The target was the UPF0125 protein FCL42_09190 from Gammaproteobacteria.

Target sequence: MFKLDVVYALPDSATVIAVEAQEGDTIEQLVERSGIVQRHPEIDPKQNKVGIFSRQVKWDYQIQKGDRIEIYRPLIADPKEVRKRRAEQAKDKRS

Starting nanobody, numbered sequentially along the chain: QVQLVESVGGLVQPGDSLRLSCAASGPRFNLYAFAWFRQVPGKEREFVSHISWDGRTRYADSVEGRFTISRDSAKRTVYLQMNTLAPEDTAAYYCAAAPFGVPSADDPEYYDSWGQGTLVTVSS

The two are predicted to dock like this:
């Protein structure tokens, strides 16, 4: 058993929660166990990327001792997805 | 929200060293990741270096071994030590910041705050 931080930062706010972890735990399990989704209900594996020290990993990544889980801001920070979403929104307004 | 101000750059000779600094003002310096980017007129911004909130670093291949990024929490400052400068290092250098980290250190779109840039010229 070891502790690690789950971190979620927006431009003007940040949440850091320590959670008890063990070998084999996934990011998805630890994010849920931490309670961070209750504070930030917009957090969703379909919408948010996650990573370790600014290196993106999948939500089923198995954590190691010394890791810190980083939940990155919503997809609007991904230029490719922002461009796609804006095109779809413009299409809907015309329809 | 962090505000960033780069030091004055300079004109140097090939082989010289130069140290840039980036003063960061605002709350939560210790929670930010920082990066340096550079831009030659007519080209897109090029990633130079990244330092996470806990001090882990990444470098573009073109500068690894010659440049060093560092941070000083007491001075609320990020540094770029540039050694063995060559004419191809001539560019406007920008510091950038994002809370905690970014999914891709080398994509400028993930950084929320930017300095105004400072010119480094290495004579040919």
């Amino acid at each position: 058993m070891f502790k690690l931080d789950v971190v979620y930062a927006l431009p003007d706010s940040a949440t850091v929660i320590a959670v008890e972890a063990q070998e084999g735990d996934t990011i998805e399990q630890l994010v849920e166990r931490s309670g961070i989704v209750q504070r930030h209900p917009e957090i969703d594996p379909k919408q948010n990327k996650v990573g370790i020290f600014s290196r993106q990993v999948k939500w089923d990544y198995q954590i190691q001792k010394g890791d810190r889980i980083e939940i990155y801001r919503p997809l609007i920070a991904d230029p490719k997805e922002v461009r796609k979403r804006r095109a779809e929104q413009a299409k809907d307004k015309r329809s | 929200q962090v505000q960033l101000v780069e030091s004055v750059g300079g004109l140097v000779q090939p082989g010289d060293s130069l140290r840039l600094s980036c003063a960061a003002s605002g709350p939560r310096f210790n929670l930010y990741a920082f990066a340096w980017f550079r831009q030659v007129p007519g080209k897109e911004r090029e990633f130079v270096s990244h330092i996470s909130w806990d001090g882990r670093t990444r470098y573009a291949d073109s500068v690894e071994g010659r440049f060093t990024i560092s941070r000083d929490s007491a001075k609320r400052t990020v540094y770029l030590q540039m050694n063995t400068l060559a004419p191809e290092d001539t560019a406007a250098y920008y510091c950038a910041a994002a809370p905690f980290g970014v999914p891709s250190a080398d994509d400028p779109e993930y950084y929320d705050s930017w300095g105004q840039g400072t010119l480094v010229t290495v004579s040919s």

All structures and binding outcomes described here were computed, not measured.

## Candidate 1: position 99

Mutating proline 99 to leucine in CDR3 gave a stronger predicted binder than the starting design. The original nanobody could not be placed reliably on the target, whereas the mutant docked with Leu99 against target Ala9. A freer backbone, a longer nonpolar side chain or both may have helped. This candidate became the incumbent.

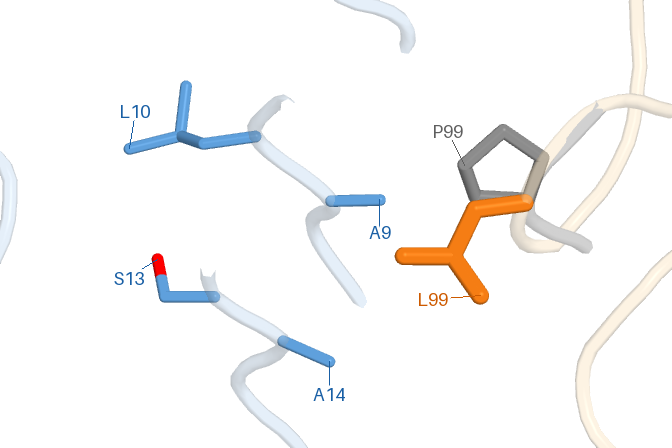
Proline 99 (old side chain, gray) to leucine (new, orange), with target Ala9, Leu10, Ser13 and Ala14 (blue). In every panel, a dashed line is a polar contact in that particular model; the text follows the consensus of the predictions, so the two can differ.

## Candidate 2: position 101

Relative to the incumbent, changing glycine 101 to serine in CDR3 greatly reduced predicted binding. Gly101 had grazed target Ser54 and Tyr72, and the mutant had no reliable binding mode. The loop probably needed glycine's small size or unusual backbone angles here.

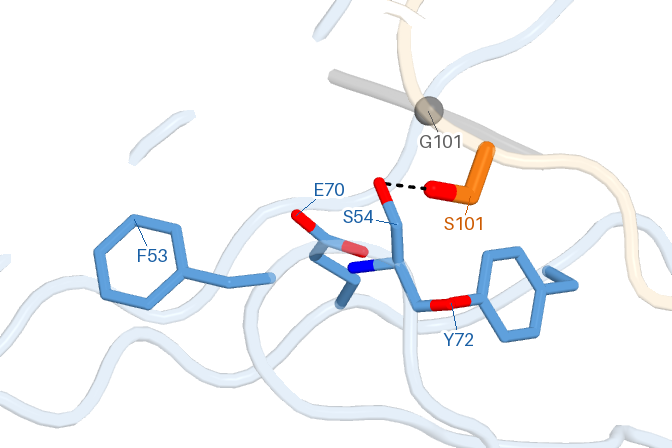
Glycine 101 to serine, with target Phe53, Ser54, Glu70 and Tyr72.

## Candidate 3: positions 100 and 108

The CDR3 mutant combining phenylalanine 100 to tryptophan with proline 108 to glutamine was expected to bind less avidly than the incumbent. Phe100 had covered target Val7, Tyr8, Ala9, Ala14 and Val16, a largely hydrophobic patch on the strands, while Pro108 had made no consistent contact. The mutant's placement was uncertain. Tryptophan may have been too large for the patch, but neither mutation was tested separately.

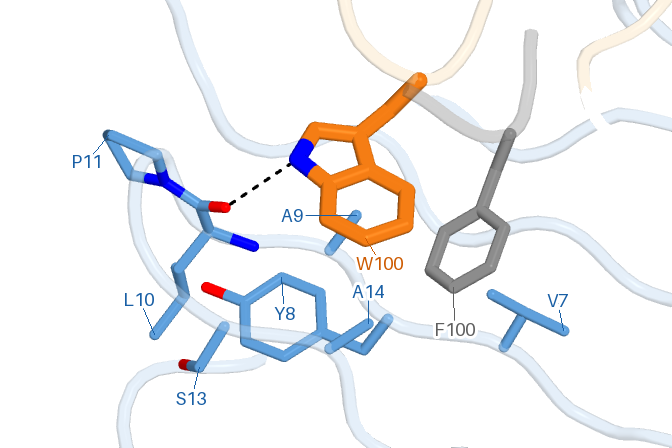
Phenylalanine 100 to tryptophan, with target residues including Val7, Tyr8, Ala9 and Ala14.

## Candidate 4: position 99

Taken alone, leucine 99 to tyrosine was predicted to make binding less tight than the incumbent's. Leu99 had rested on target Ala9, but no dependable complex emerged with tyrosine. Its rigid ring may have fitted poorly where an aliphatic chain had been accommodated.

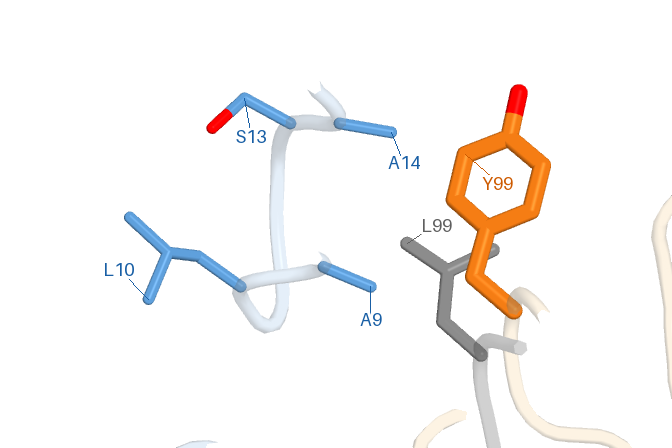
Leucine 99 to tyrosine, with target Ala9, Leu10, Ser13 and Ala14.

## Candidate 5: position 103

Changing proline 103 to asparagine in CDR3 left a weaker predicted binder. Pro103 had nestled against target Lys49, Gln56 and Tyr72, with a hydrogen bond between its backbone and that of Gln56. The mutant could not be docked with confidence, perhaps because asparagine supplied neither the ring's nonpolar surface nor its restraint on the loop.

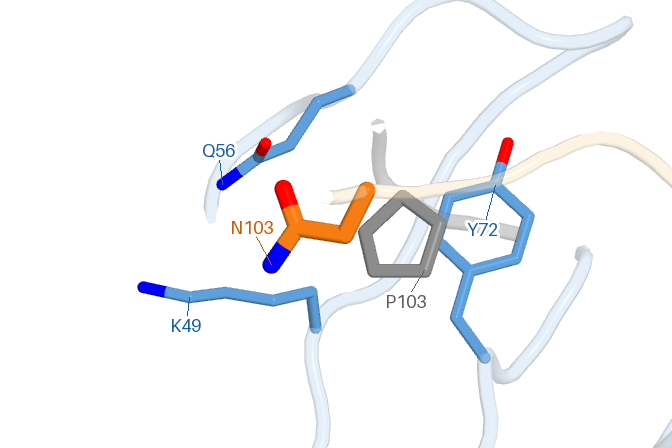
Proline 103 to asparagine, with target Lys49, Gln56 and Tyr72.

## Candidate 6: position 103

The computed effect of proline 103 to leucine was a large reduction in binding. Proline's fit against target Lys49, Gln56 and Tyr72 again gave way to an uncertain placement. Since both polar and hydrophobic replacements lost ground, proline's compact shape and constrained backbone probably mattered more than hydrophobicity alone.

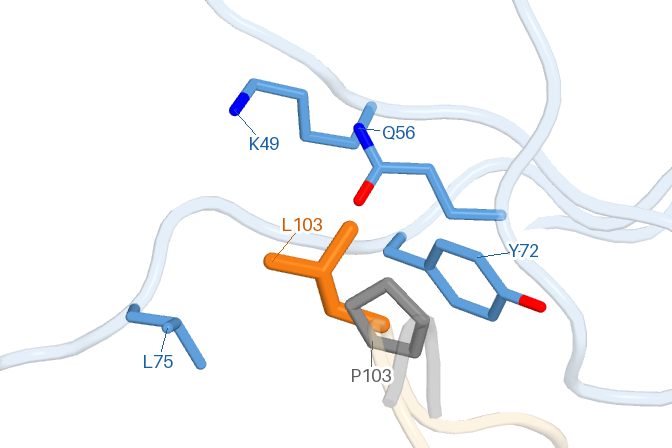
Proline 103 to leucine, with target Lys49, Gln56, Tyr72 and Leu75.

## Candidate 7: positions 107 and 109

The CDR3 mutant carrying aspartate 107 to isoleucine and glutamate 109 to leucine was expected to bind more avidly than the incumbent. Position 107 made no persistent target contact before or after. Glu109 had brushed target Leu75, while Leu109 lightly touched both Leu75 and Arg85, and the nanobody shifted on the target. These marginal contacts did not explain the gain, which could not be assigned to either mutation. Both were carried forward.

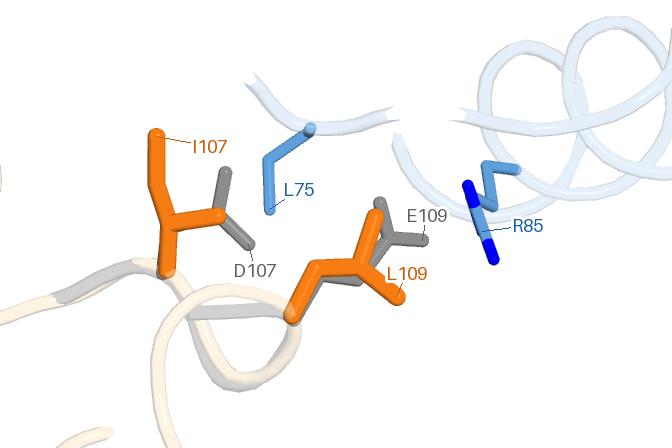
Aspartate 107 to isoleucine and glutamate 109 to leucine, with target Leu75 and Arg85.

## Candidate 8: position 58

On its own, arginine 58 to serine in CDR2 left modelled binding about as tight as the incumbent's. Arg58 had hydrogen-bonded to the backbone of target Phe53 and Ser54 and leaned on Ser54, whereas Ser58 made no lasting contact. Those interactions apparently contributed little net benefit. The incumbent kept arginine.

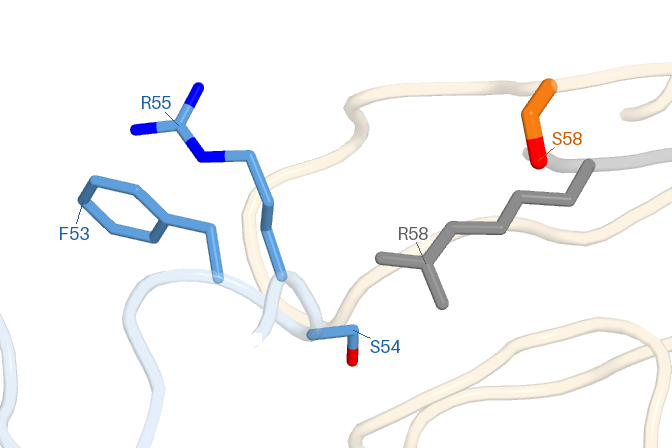
Arginine 58 to serine, with target Phe53, Ser54 and Arg55.

## Candidate 9: position 33

Mutating alanine 33 to tyrosine in CDR1 produced a weaker predicted binder. Ala33 had only just reached target Ser54, and the mutant lacked a well-defined position on the target. The light contact may have marked a narrow gap with no room for a ring.

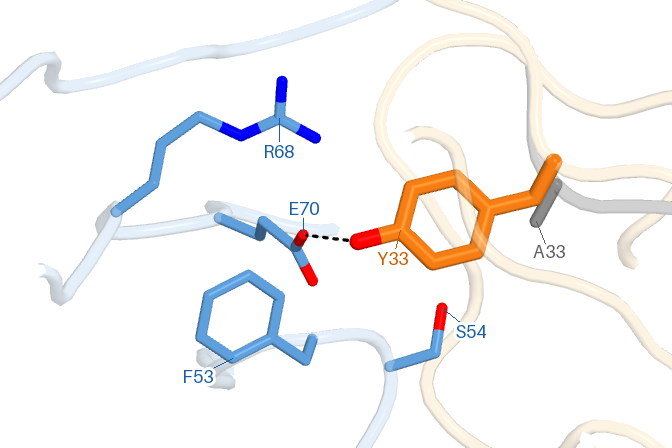
Alanine 33 to tyrosine, with target Phe53, Ser54, Arg68 and Glu70.

## Candidate 10: position 99

Compared with the incumbent, leucine 99 to glutamate reduced predicted binding. Both side chains lay against target Ala9, so the likely cost was putting a charged group beside a nonpolar surface. Leucine had now fared better here than proline, tyrosine and glutamate, consistent with a preference for a flexible, medium-sized hydrophobic residue.

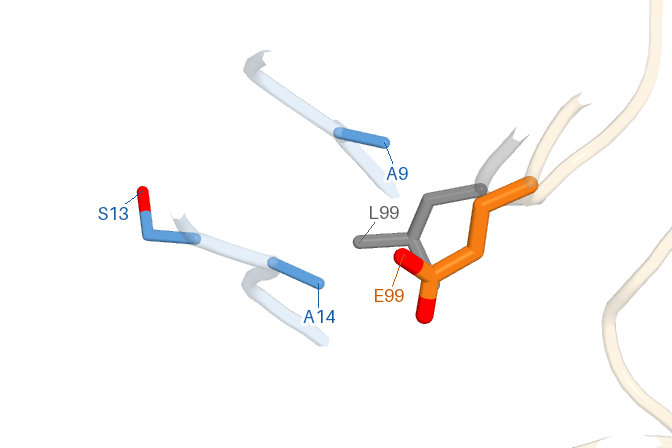
Leucine 99 to glutamate, with target Ala9, Ser13 and Ala14.

## Candidate 11: position 52

The serine 52 to asparagine mutant was expected to bind far less avidly than the incumbent. Ser52, in CDR2, had made glancing contact with target Phe53 and Ser54, and no convincing complex formed with asparagine. Even a modest increase in size may have crowded this target loop.

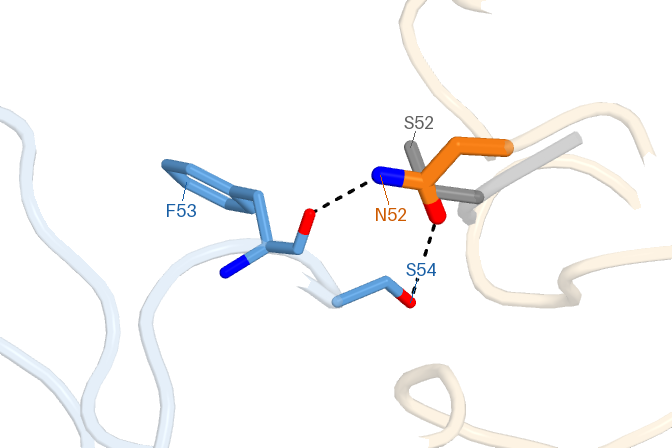
Serine 52 to asparagine, with target Phe53 and Ser54.

## Candidate 12: positions 58 and 100

Taken together, arginine 58 to asparagine and phenylalanine 100 to valine were predicted to loosen binding. Asn58 lost arginine's contacts with target Phe53 and Ser54. Val100 still met target Val7 and Ala9, touched Glu70 and hydrogen-bonded through its backbone to Arg68, but no longer covered Tyr8, Ala14 or Val16. Because serine had been tolerated at binder position 58, reduced coverage of the hydrophobic patch was the likelier cause, although valine was not tested alone.

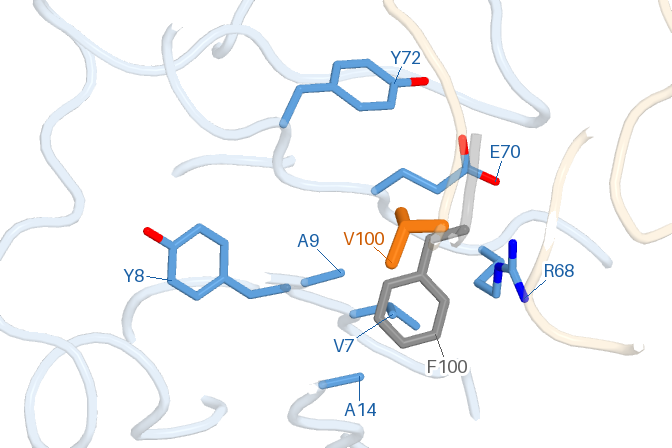
Phenylalanine 100 to valine, with target residues including Val7, Tyr8, Ala9, Ala14, Arg68 and Glu70.

## Candidate 13: position 109

Changing leucine 109 to tyrosine gave a nanobody predicted to bind much like the incumbent. In place of leucine's faint contacts, Tyr109 pressed against target Arg73 and Leu75, with hydrogen bonds from its backbone to Arg73 and from its side chain to the Pro74 backbone. Elsewhere, binder Trp53 lost its hydrogen bond to target Glu70, and binder Arg56 and Pro103 lost their packing against target Phe53 and Lys49, respectively. The gains and losses may have cancelled. Leucine was retained.

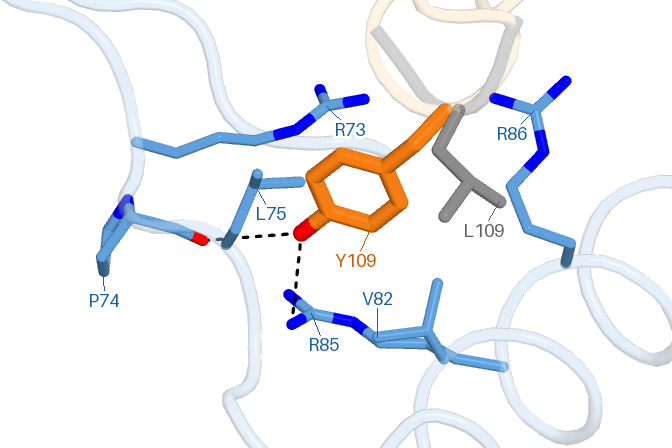
Leucine 109 to tyrosine, with target residues including Arg73, Pro74, Leu75 and Arg85.

## Candidate 14: position 102

The effect of valine 102 to tyrosine in CDR3 was a steep fall in computed binding. The Val102 backbone had hydrogen-bonded to target Ser54, whereas the mutant could not be positioned reliably. Tyrosine had the same backbone groups available, so its bulk may have prevented the close approach that the bond required.

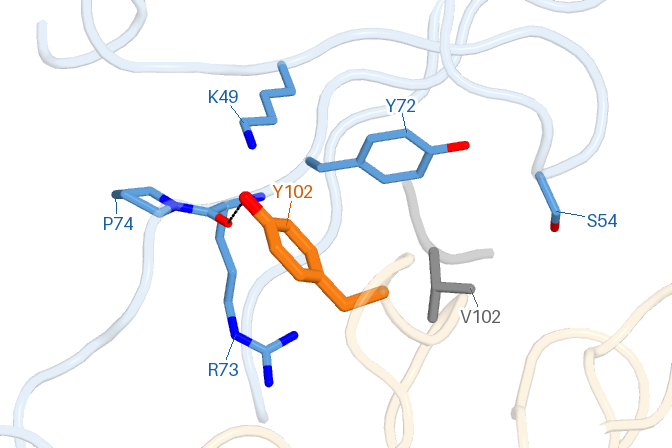
Valine 102 to tyrosine, with target Lys49, Ser54, Tyr72, Arg73 and Pro74.

## Candidate 15: position 54

The aspartate 54 to methionine mutant was expected to bind much less avidly than the incumbent. Asp54, in CDR2, had sat against target Phe53, and the mutant's binding mode was unresolved. That contact did not explain the loss, since methionine usually suits aromatic neighbours. Aspartate may instead have helped shape the CDR2 turn.

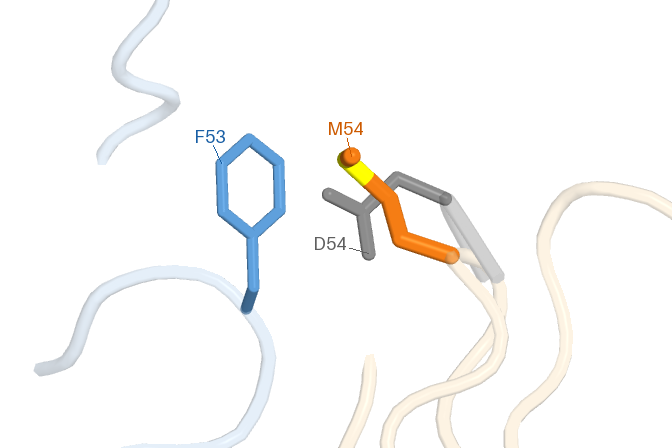
Aspartate 54 to methionine, with target Phe53.

## Candidate 16: position 53

By itself, tryptophan 53 to serine in CDR2 was predicted to make binding far tighter than the incumbent's. Trp53 had lain against target Arg68 and hydrogen-bonded to Glu70, while Ser53 hydrogen-bonded to Arg68. Binder Phe100 gained packing against target Glu70, and binder Arg56 lost its packing against target Phe53. The small hydroxyl side chain probably suited this charged surface and left room for Phe100 to settle more closely. This candidate became the incumbent.

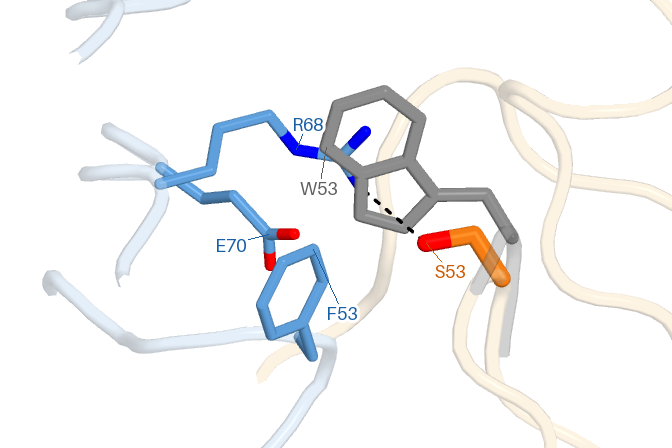
Tryptophan 53 to serine, with target Phe53, Arg68 and Glu70.

## Candidate 17: position 53

Mutating serine 53 to phenylalanine yielded a far weaker predicted binder. The ring contacted target Phe53 and Arg68, but serine's hydrogen bond to Arg68 disappeared, as did the packing of binder Phe100 against target Glu70. Both aromatic residues examined here thus lacked the same two interactions, suggesting that bulk cost more than its contacts returned. Serine was kept.

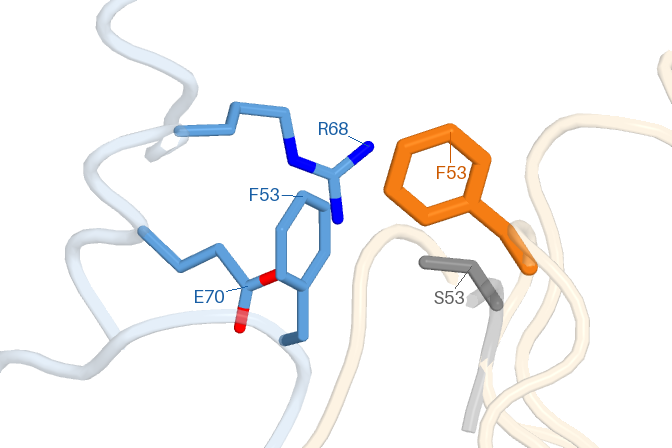
Serine 53 to phenylalanine, with target Phe53, Arg68 and Glu70.

## Final design and target preferences

Candidate 16 was the best overall, with a confidently modelled interface and far stronger predicted binding than the starting nanobody. It carried tryptophan 53 to serine, proline 99 to leucine, aspartate 107 to isoleucine and glutamate 109 to leucine.

Final sequence: QVQLVESVGGLVQPGDSLRLSCAASGPRFNLYAFAWFRQVPGKEREFVSHISSDGRTRYADSVEGRFTISRDSAKRTVYLQMNTLAPEDTAAYYCAAALFGVPSADIPLYYDSWGQGTLVTVSS

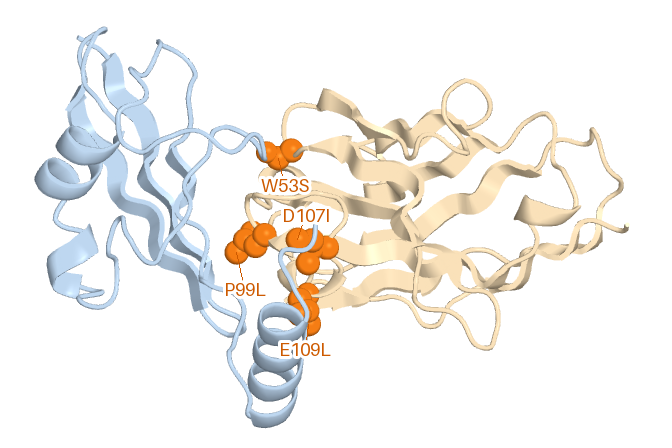
The final complex, with the target in pale blue, the binder in pale orange and side chains differing from the start as orange spheres.

The predictions favored a CDR3 that laid nonpolar side chains on the target's strands: an aliphatic Leu99 on target Ala9, and an aromatic Phe100 spanning target Val7, Tyr8, Ala9, Ala14 and Val16 and reaching Arg68 and Glu70. They also favored compact residues immediately afterwards, with glycine at 101, the Val102 backbone bonded to target Ser54, and Pro103 against target Lys49, Gln56 and Tyr72. Binder Tyr110 rested on target Leu75 and binder Asp112 formed a salt bridge with target Arg73, although neither position was varied. Isoleucine and leucine at 107 and 109 were preferred, as a pair, over the original acidic residues.

In CDR2, the favored arrangement had a small, polar Ser53 hydrogen-bonding to target Arg68. Binder Asp54 lay against target Phe53, whose backbone accepted a hydrogen bond from binder Arg56, while Arg58 appeared dispensable.

The predictions argued against proline, tyrosine or glutamate at binder position 99, aromatic residues at 53, and replacing Pro103. Above all, they disfavored added bulk at positions 33, 52, 54, 101 and 102, where the binder closely approached the target's Phe53–Ser54 loop.